# Mutating a minibinder against a GRAM domain-containing protein

The starting design is a 63-residue minibinder that sets two helices and a loop against a GRAM domain-containing protein from Saprospirales. All structures and binding outcomes here are computed estimates, not measurements.

Target: MDMHSLSPIFTTPASLWDGIRQLPGTLELWGQEVVFRFANFKDSHLDLVIPISEIEIAEEYLVFDLARNGLRIESKGGRYDLFVLEDVPRFKHALAKELARLDSKS

Starting design: SERRRRREAAIELLESILESGEPPEEVRFEGDEVVVRFGGREYRIAKEYLSPHILEYFRRLAQ

Predicted complex (target, then binder):
């Protein structure tokens, strides 16, 4: 269903935090997954795909002692992914709506 | 420290691969290390320096 859509519900420039540096790309919200795509990389198998059904917590965090907007997404099994983007509350709100939609269907 | 320097070198390699826009030429796993062929050279990276997502990608390439 979601992979047949022509565009994501929401997309924004973002970086993936790998522990030392921010790797640039885009963060996309789809009907059943969150996708991070690395800038300019040709192999989509590197895309980070987080099924929304596996997300347990999405919360803001501080990056580098600054009040910059970080987004932490925790998934089943103790996995988490860290992103930096300009409007974390907007992305969180959109994601929370999709999470609530999927919970009502389970 | 030497550990910090090794970690920084591994991430510099990752950045070079991403900037090239193409996957490495070959990836194989040897014990606690990943051997990556990129730009005609081989690099050895301890698994502990790679995020789980990058490791999953490298495992896919090594198949």
């Amino acid at each position: 269903m979601d992979m047949h859509s022509l565009s994501p519900i929401f997309t924004t420039p973002a970086s993936l935090w790998d522990g030392i540096r921010q790797l640039p790309g885009t963060l996309e919200l789809w009907g059943q997954e969150v996708v991070f795509r690395f800038a300019n990389f040709k192999d989509s198998h590197l895309d980070l795909v987080i099924p929304i059904s596996e997300i347990e917590i999405a919360e803001e965090y501080l990056v580098f002692d600054l009040a910059r907007n970080g987004l932490r997404i925790e998934s089943k099994g103790g996995r988490y992914d860290l992103f930096v983007l300009e409007d974390v509350p907007r992305f969180k709100h959109a994601l929370a709506k999709e999470l609530a939609r999927l919970d009502s269907k389970s | 420290s030497e550990r910090r320097r090794r970690r920084e070198a591994a991430i510099e390699l990752l950045e070079s691969i991403l900037e090239s826009g193409e996957p490495p030429e070959e990836v194989r796993f040897e014990g606690d290390e990943v051997v990556v062929r990129f730009g005609g050279r081989e690099y050895r990276i301890a698994k502990e320096y790679l995020s789980p997502h990058i490791l999953e990608y490298f495992r896919r390439l090594a198949q």

On the binder's first helix, Leu18 rests against target Leu23, Phe38 and Phe41, while Glu15 pairs with target Arg21. The following loop holds target Lys42. On the second helix, His53 and Tyr57 lie along the target's Phe41–Leu48 stretch. Each mutant is made from, and compared with, the working design, meaning the best binder so far.

1. Problem: Ser51 makes no stable contact, and Arg60 touches target His45. Would ordering S51H with R60K give a better binder? Solution: Yes, a far better one is predicted, and it becomes the working design. Lys60 lets go of the target, but loop residue His51 reaches target Leu16 and Asp18, and binder His53 and Ile54 gain contacts. The larger ring at 51 plausibly extends the interface, although neither mutation is tested alone.

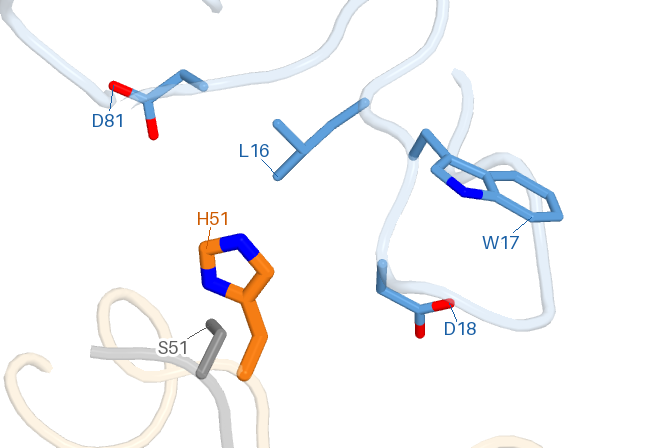
S51H beside target Leu16 and Asp18, with the old side chain gray, the new one orange and target residues blue. The close-ups each come from a single predicted structure, whose polar contacts are dashed; some don't hold up in repeat predictions, and the text doesn't count them.

2. Problem: Glu15 pairs with target Arg21, Arg41 has no steady partner, and His53 hydrogen-bonds to the backbone of target Leu46 and Asp47. Suppose E15D, R41E and H53N are introduced: what happens to binding? Solution: It probably weakens sharply. No reliable pose emerges, so the cause is unclear.

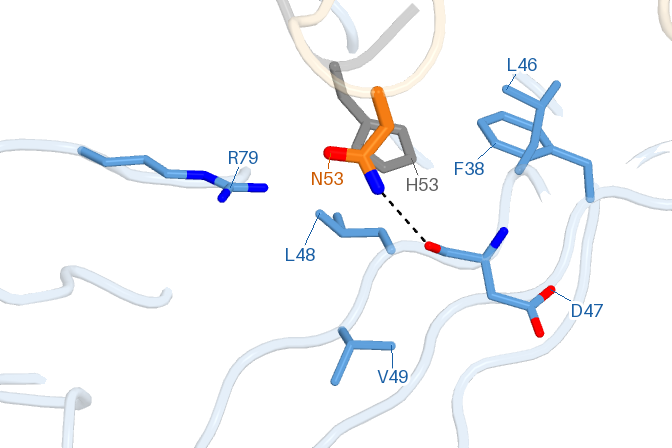
H53N near target Leu46, Asp47 and Leu48.

3. Problem: Leu14 grazes target Leu23, Ile17 grazes target Phe41, and Leu50 lacks a stable contact. What verdict do L14V, I17L and L50V earn? Solution: Favourable; predicted binding goes up, and all three are kept. Val14 and Leu17 touch only lightly and Val50 stays unengaged, so their contacts do not explain the gain.

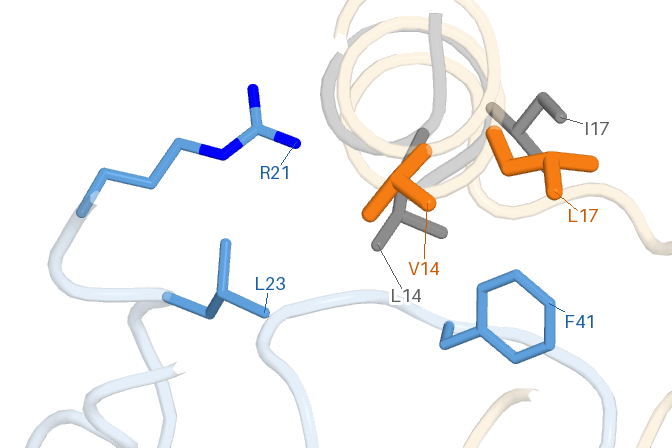
L14V and I17L with target Arg21, Leu23 and Phe41.

4. Problem: Gly39 has no lasting contact, while His53 leans on target Leu46 and Leu48. In short, what is the expected effect of G39E with H53N? Solution: They are expected to diminish binding greatly. The mutant cannot be placed with confidence, and neither mutation can be singled out.

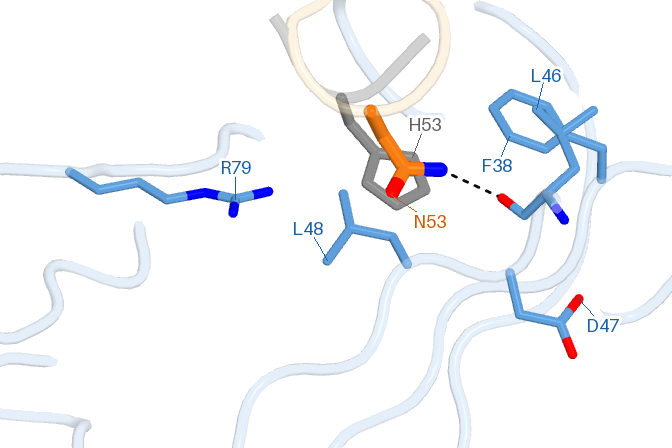
H53N beside target Phe38, Leu46 and Leu48.

5. Problem: Arg41 and Tyr49 lack steady partners, and His53 bonds to the target backbone. Do R41E, Y49F and H53N leave affinity intact? Solution: No, predicted affinity drops steeply. Losing the histidine may contribute, but there is no dependable structure to inspect.

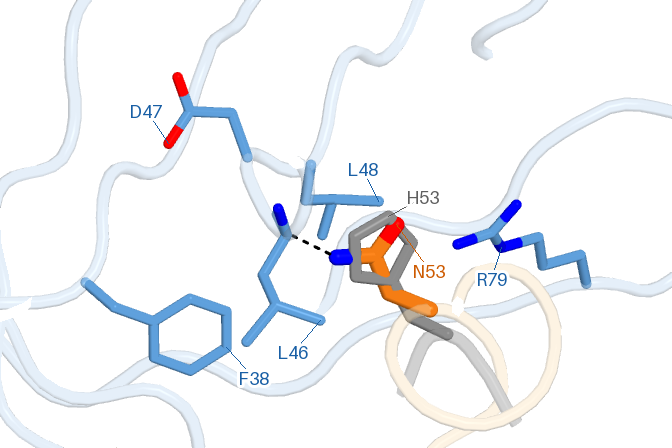
H53N with target Leu46, Asp47 and Arg79.

6. Problem: Val14 brushes target Arg21 and Leu23, His53 bonds to the target backbone, and Tyr57 hydrogen-bonds to target Asp43 amid Phe41, His45 and Leu46. Would ordering V14W, H53M and Y57M give a better binder? Solution: No, a far worse one is predicted, with an uncertain pose. Methionine is a poor substitute for either ring's hydrogen bonding, and the bulky tryptophan may add crowding.

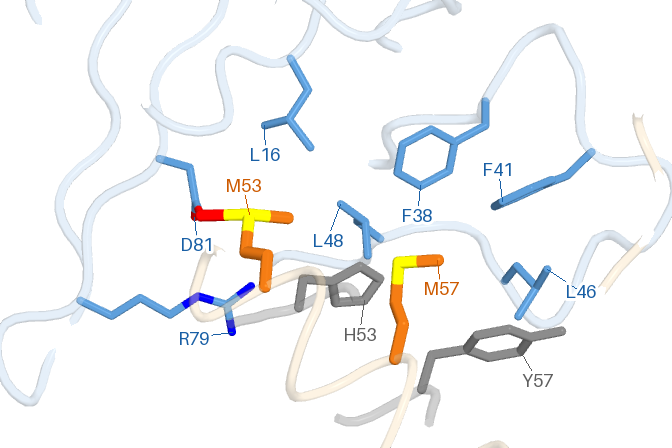
Y57M and H53M near target Phe41, Leu46 and Leu48.

7. Problem: Arg7 skims target Ile20, and Glu15 forms a salt bridge with target Arg21. Suppose R7V and E15D are introduced: what happens? Solution: Binding probably weakens. Both contacts survive, though binder Glu22 no longer nestles against target Lys42. The structure offers no clear cause.

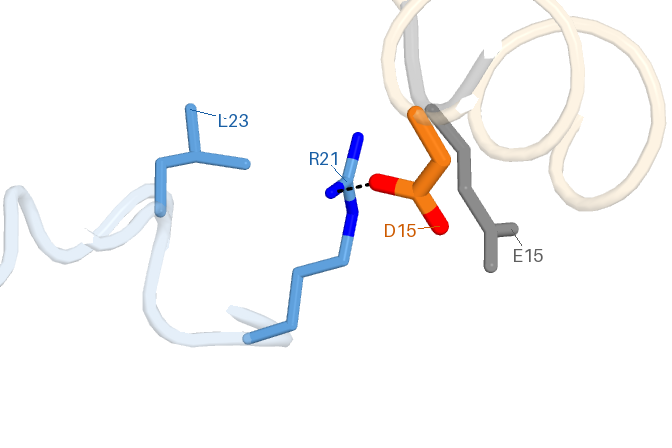
E15D beside target Arg21 and Leu23.

8. Problem: Arg7 lightly touches target Ile20, and His53 engages target Leu46 through Leu48. What is the verdict on R7V with H53N? Solution: Strongly unfavourable; modelled binding goes down, and no trustworthy pose remains. Both mutations have appeared in weaker mutants, so either could contribute.

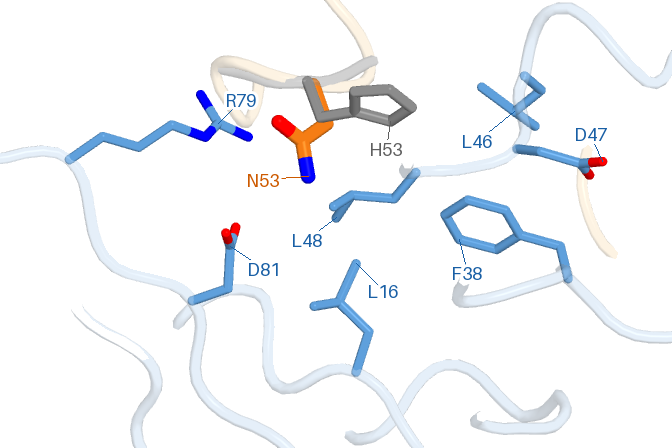
H53N laid onto the earlier design's pose, near target Leu46, Asp47 and Leu48.

9. Problem: Ala9 has no regular contact, and His53 bonds to target Leu46 and Asp47. What effect is expected from A9E with H53T? Solution: Binding is expected to diminish greatly. The binder shifts, and Thr53 touches target Leu48 and hydrogen-bonds to target Arg79. Short, branched threonine probably cannot reach the backbone as histidine does.

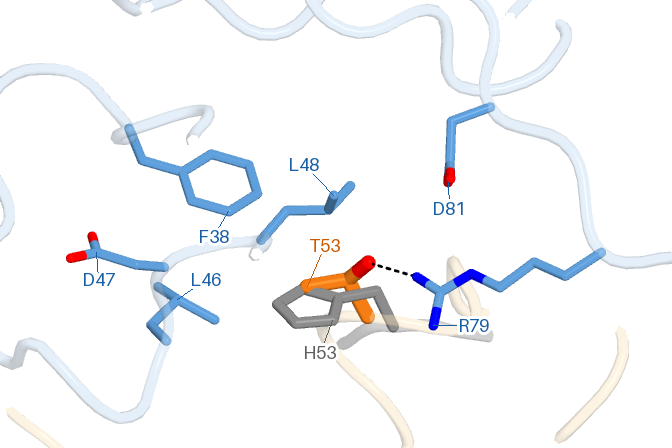
H53T with target Leu46, Leu48 and Arg79.

10. Problem: Ile45, on the binder's third strand, makes no sustained target contact. Does I45A leave affinity unchanged? Solution: No, predicted affinity actually increases, and I45A joins the working design. Ala45 is equally unengaged, but binder Ile11 regains target Arg21 and binder Pro23 meets target Asp43. The smaller side chain may let the binder settle differently.

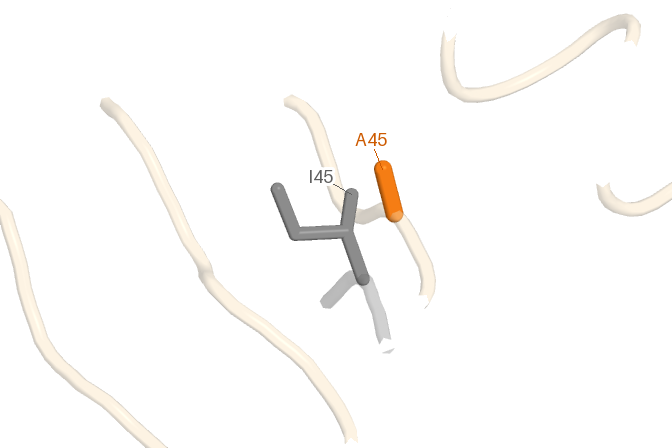
I45A, with no target residue close enough to draw.

11. Problem: Glu22 pairs with target Lys42, Pro23 rests on target Asp43, and His53 bonds to the target backbone. Would ordering E22G, P23R and H53M give a better binder? Solution: No, a much worse one is predicted, without a convincing pose. Removing a charge pair, a stiffening proline and hydrogen bonds together probably costs too much.

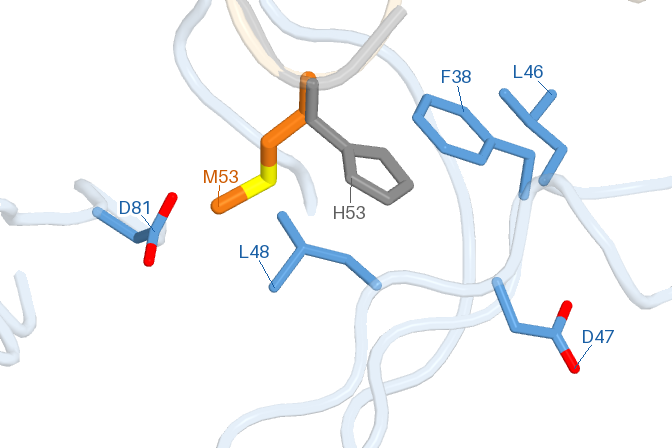
H53M laid onto the earlier design's pose, beside target Leu46, Asp47 and Leu48.

12. Problem: Glu15 pairs with target Arg21, and Leu17 lies against target Phe41. Suppose E15A and L17Y are introduced: what happens? Solution: Binding probably weakens severely, and the placement becomes uncertain. Alanine cannot form the salt bridge and tyrosine may be too large; either could be responsible.

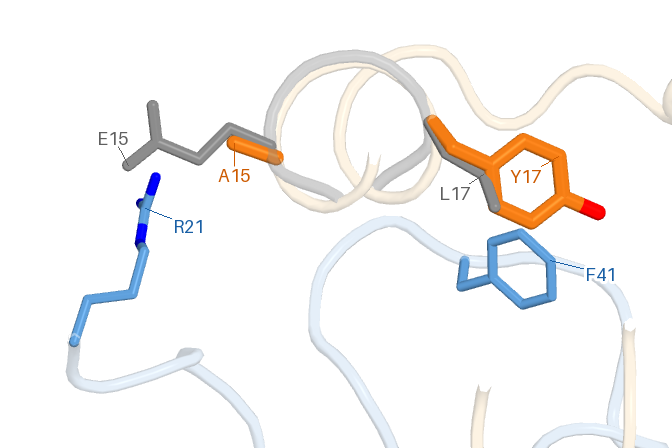
L17Y and E15A with target Phe41 and Arg21.

13. Problem: Glu48 has no stable partner, while His53 engages target Leu46 through Leu48. What verdict do E48K and H53N earn? Solution: Unfavourable; computed binding goes down. Asn53 keeps the bond to target Leu46 and touches target Leu48, but loses the bond to target Asp47. Binder Ile54 now touches target Leu46. The amide seems to reproduce part of histidine's role, and the charge reversal may also matter.

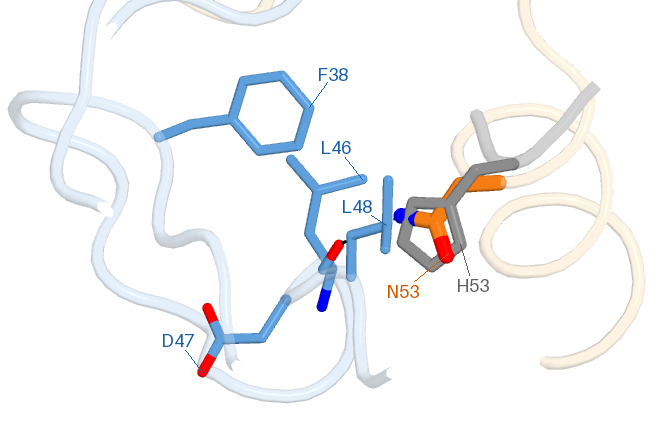
H53N among target Phe38, Leu46, Asp47 and Leu48.

14. Problem: Glu15 pairs with target Arg21, Tyr49 now grazes target Ile20, and His53 bonds to the target backbone. What effect is expected from E15D, Y49F and H53N? Solution: Essentially no effect is expected, and the working design stays. Asp15 and Phe49 preserve the old contacts, while Asn53 and Ile54 behave as in the previous mutant. Asparagine's cost apparently depends on the rest of the sequence.

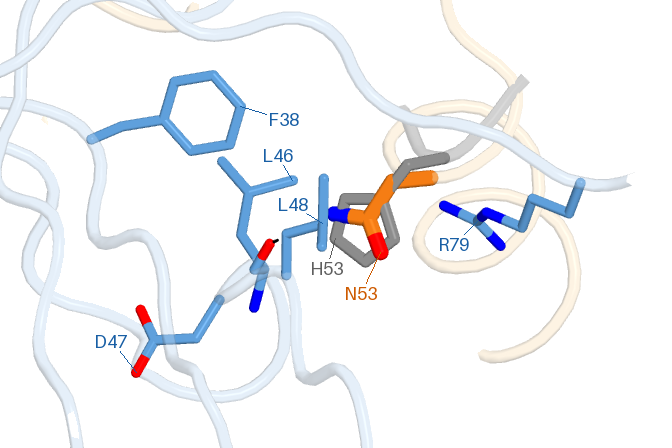
H53N near target Leu46, Leu48 and Arg79.

15. Problem: Leu18 sits among target Leu23, Phe38 and Phe41, and Tyr57 spans target Phe41, Asp43, His45 and Leu46. Do L18I and Y57V leave affinity intact? Solution: No, predicted affinity drops sharply, with no reliable pose. Valine lacks tyrosine's reach and hydroxyl, and isoleucine's branching may fit the hydrophobic patch poorly.

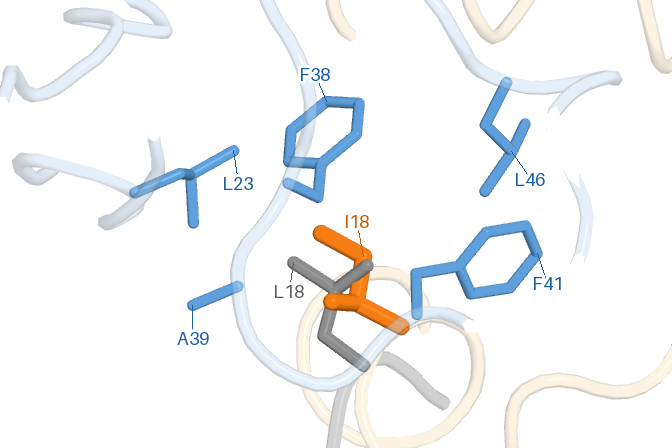
L18I with target Leu23, Phe38 and Phe41.

16. Problem: Ile11 touches target Ile20 and Arg21, and Glu22 pairs with target Lys42. Would ordering I11W with E22I give a better binder? Solution: No, a far worse one is predicted. The binder moves, neither new residue finds a steady partner, and binder Gly21 loses its backbone bond to target Lys42. Added bulk, lost charge or both may drive the shift.

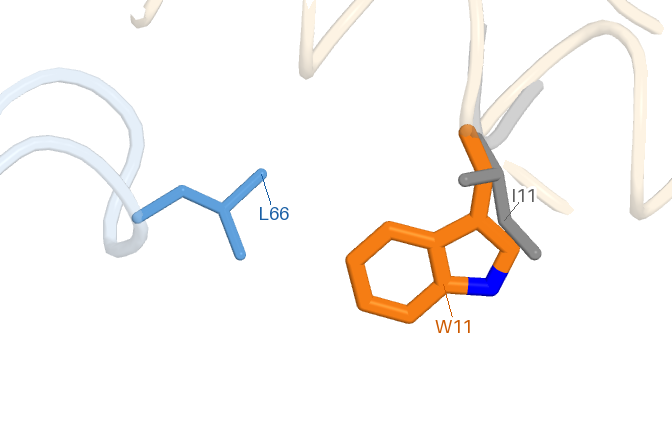
I11W near target Leu66, with the old binder laid onto the new pose.

17. Problem: Glu15 pairs with target Arg21, and Ile54 rests on target Phe38. Suppose E15Q and I54Y are introduced: what happens? Solution: Binding probably weakens greatly. Gln15 touches target Arg21 without a salt bridge. Tyr54 hydrogen-bonds to target Asp18 and meets target Phe38 and Leu46, but binder Ile11, Val14 and His51 lose contacts. The lost charge and disturbed packing may outweigh the new bond.

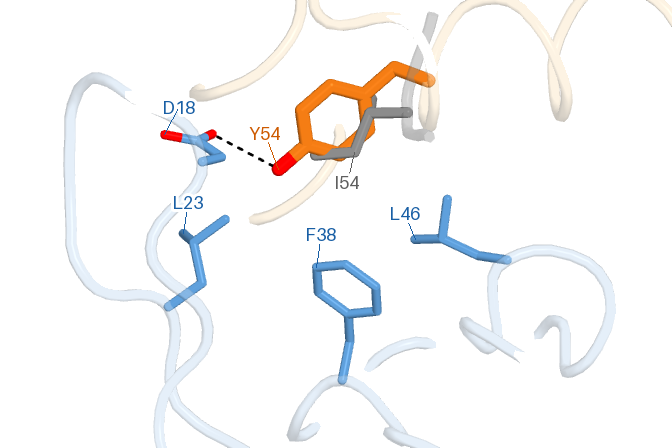
I54Y beside target Asp18, Phe38 and Leu46.

The best design overall is mutant 10, carrying L14V, I17L, I45A, L50V, S51H and R60K. It is predicted to bind far better than the start, with moderate confidence in the modelled interface.

Final design: SERRRRREAAIELVESLLESGEPPEEVRFEGDEVVVRFGGREYRAAKEYVHPHILEYFRKLAQ

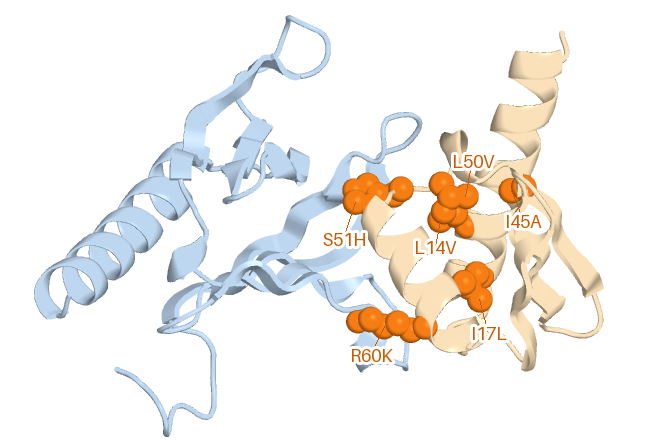
The final complex, with the target pale blue, the binder pale orange and side chains that differ from the start as orange spheres.

The predictions favor hydrophobic packing flanked by charge pairs. Aliphatic side chains at binder positions 11, 14, 17, 18 and 54 cover target Ile20, Leu23, Phe38 and Phe41. Acidic residues at 15 and 22 meet target Arg21 and Lys42. Polar rings complete the binder's face: His51 against target Leu16 and Asp18, His53 on the backbone of target Leu46 and Asp47, and Tyr57 bonded to target Asp43. Away from the interface, alanine is preferred to isoleucine at binder position 45, the only mutation tested alone.

The predictions disfavor large aromatics at binder positions 11, 14, 17 and 54, neutralizing either acid, and replacing Tyr57, although all this evidence comes from combined mutations. They also favor keeping His53: asparagine is tolerated in one combination, but no mutant lacking that histidine improves on the working design.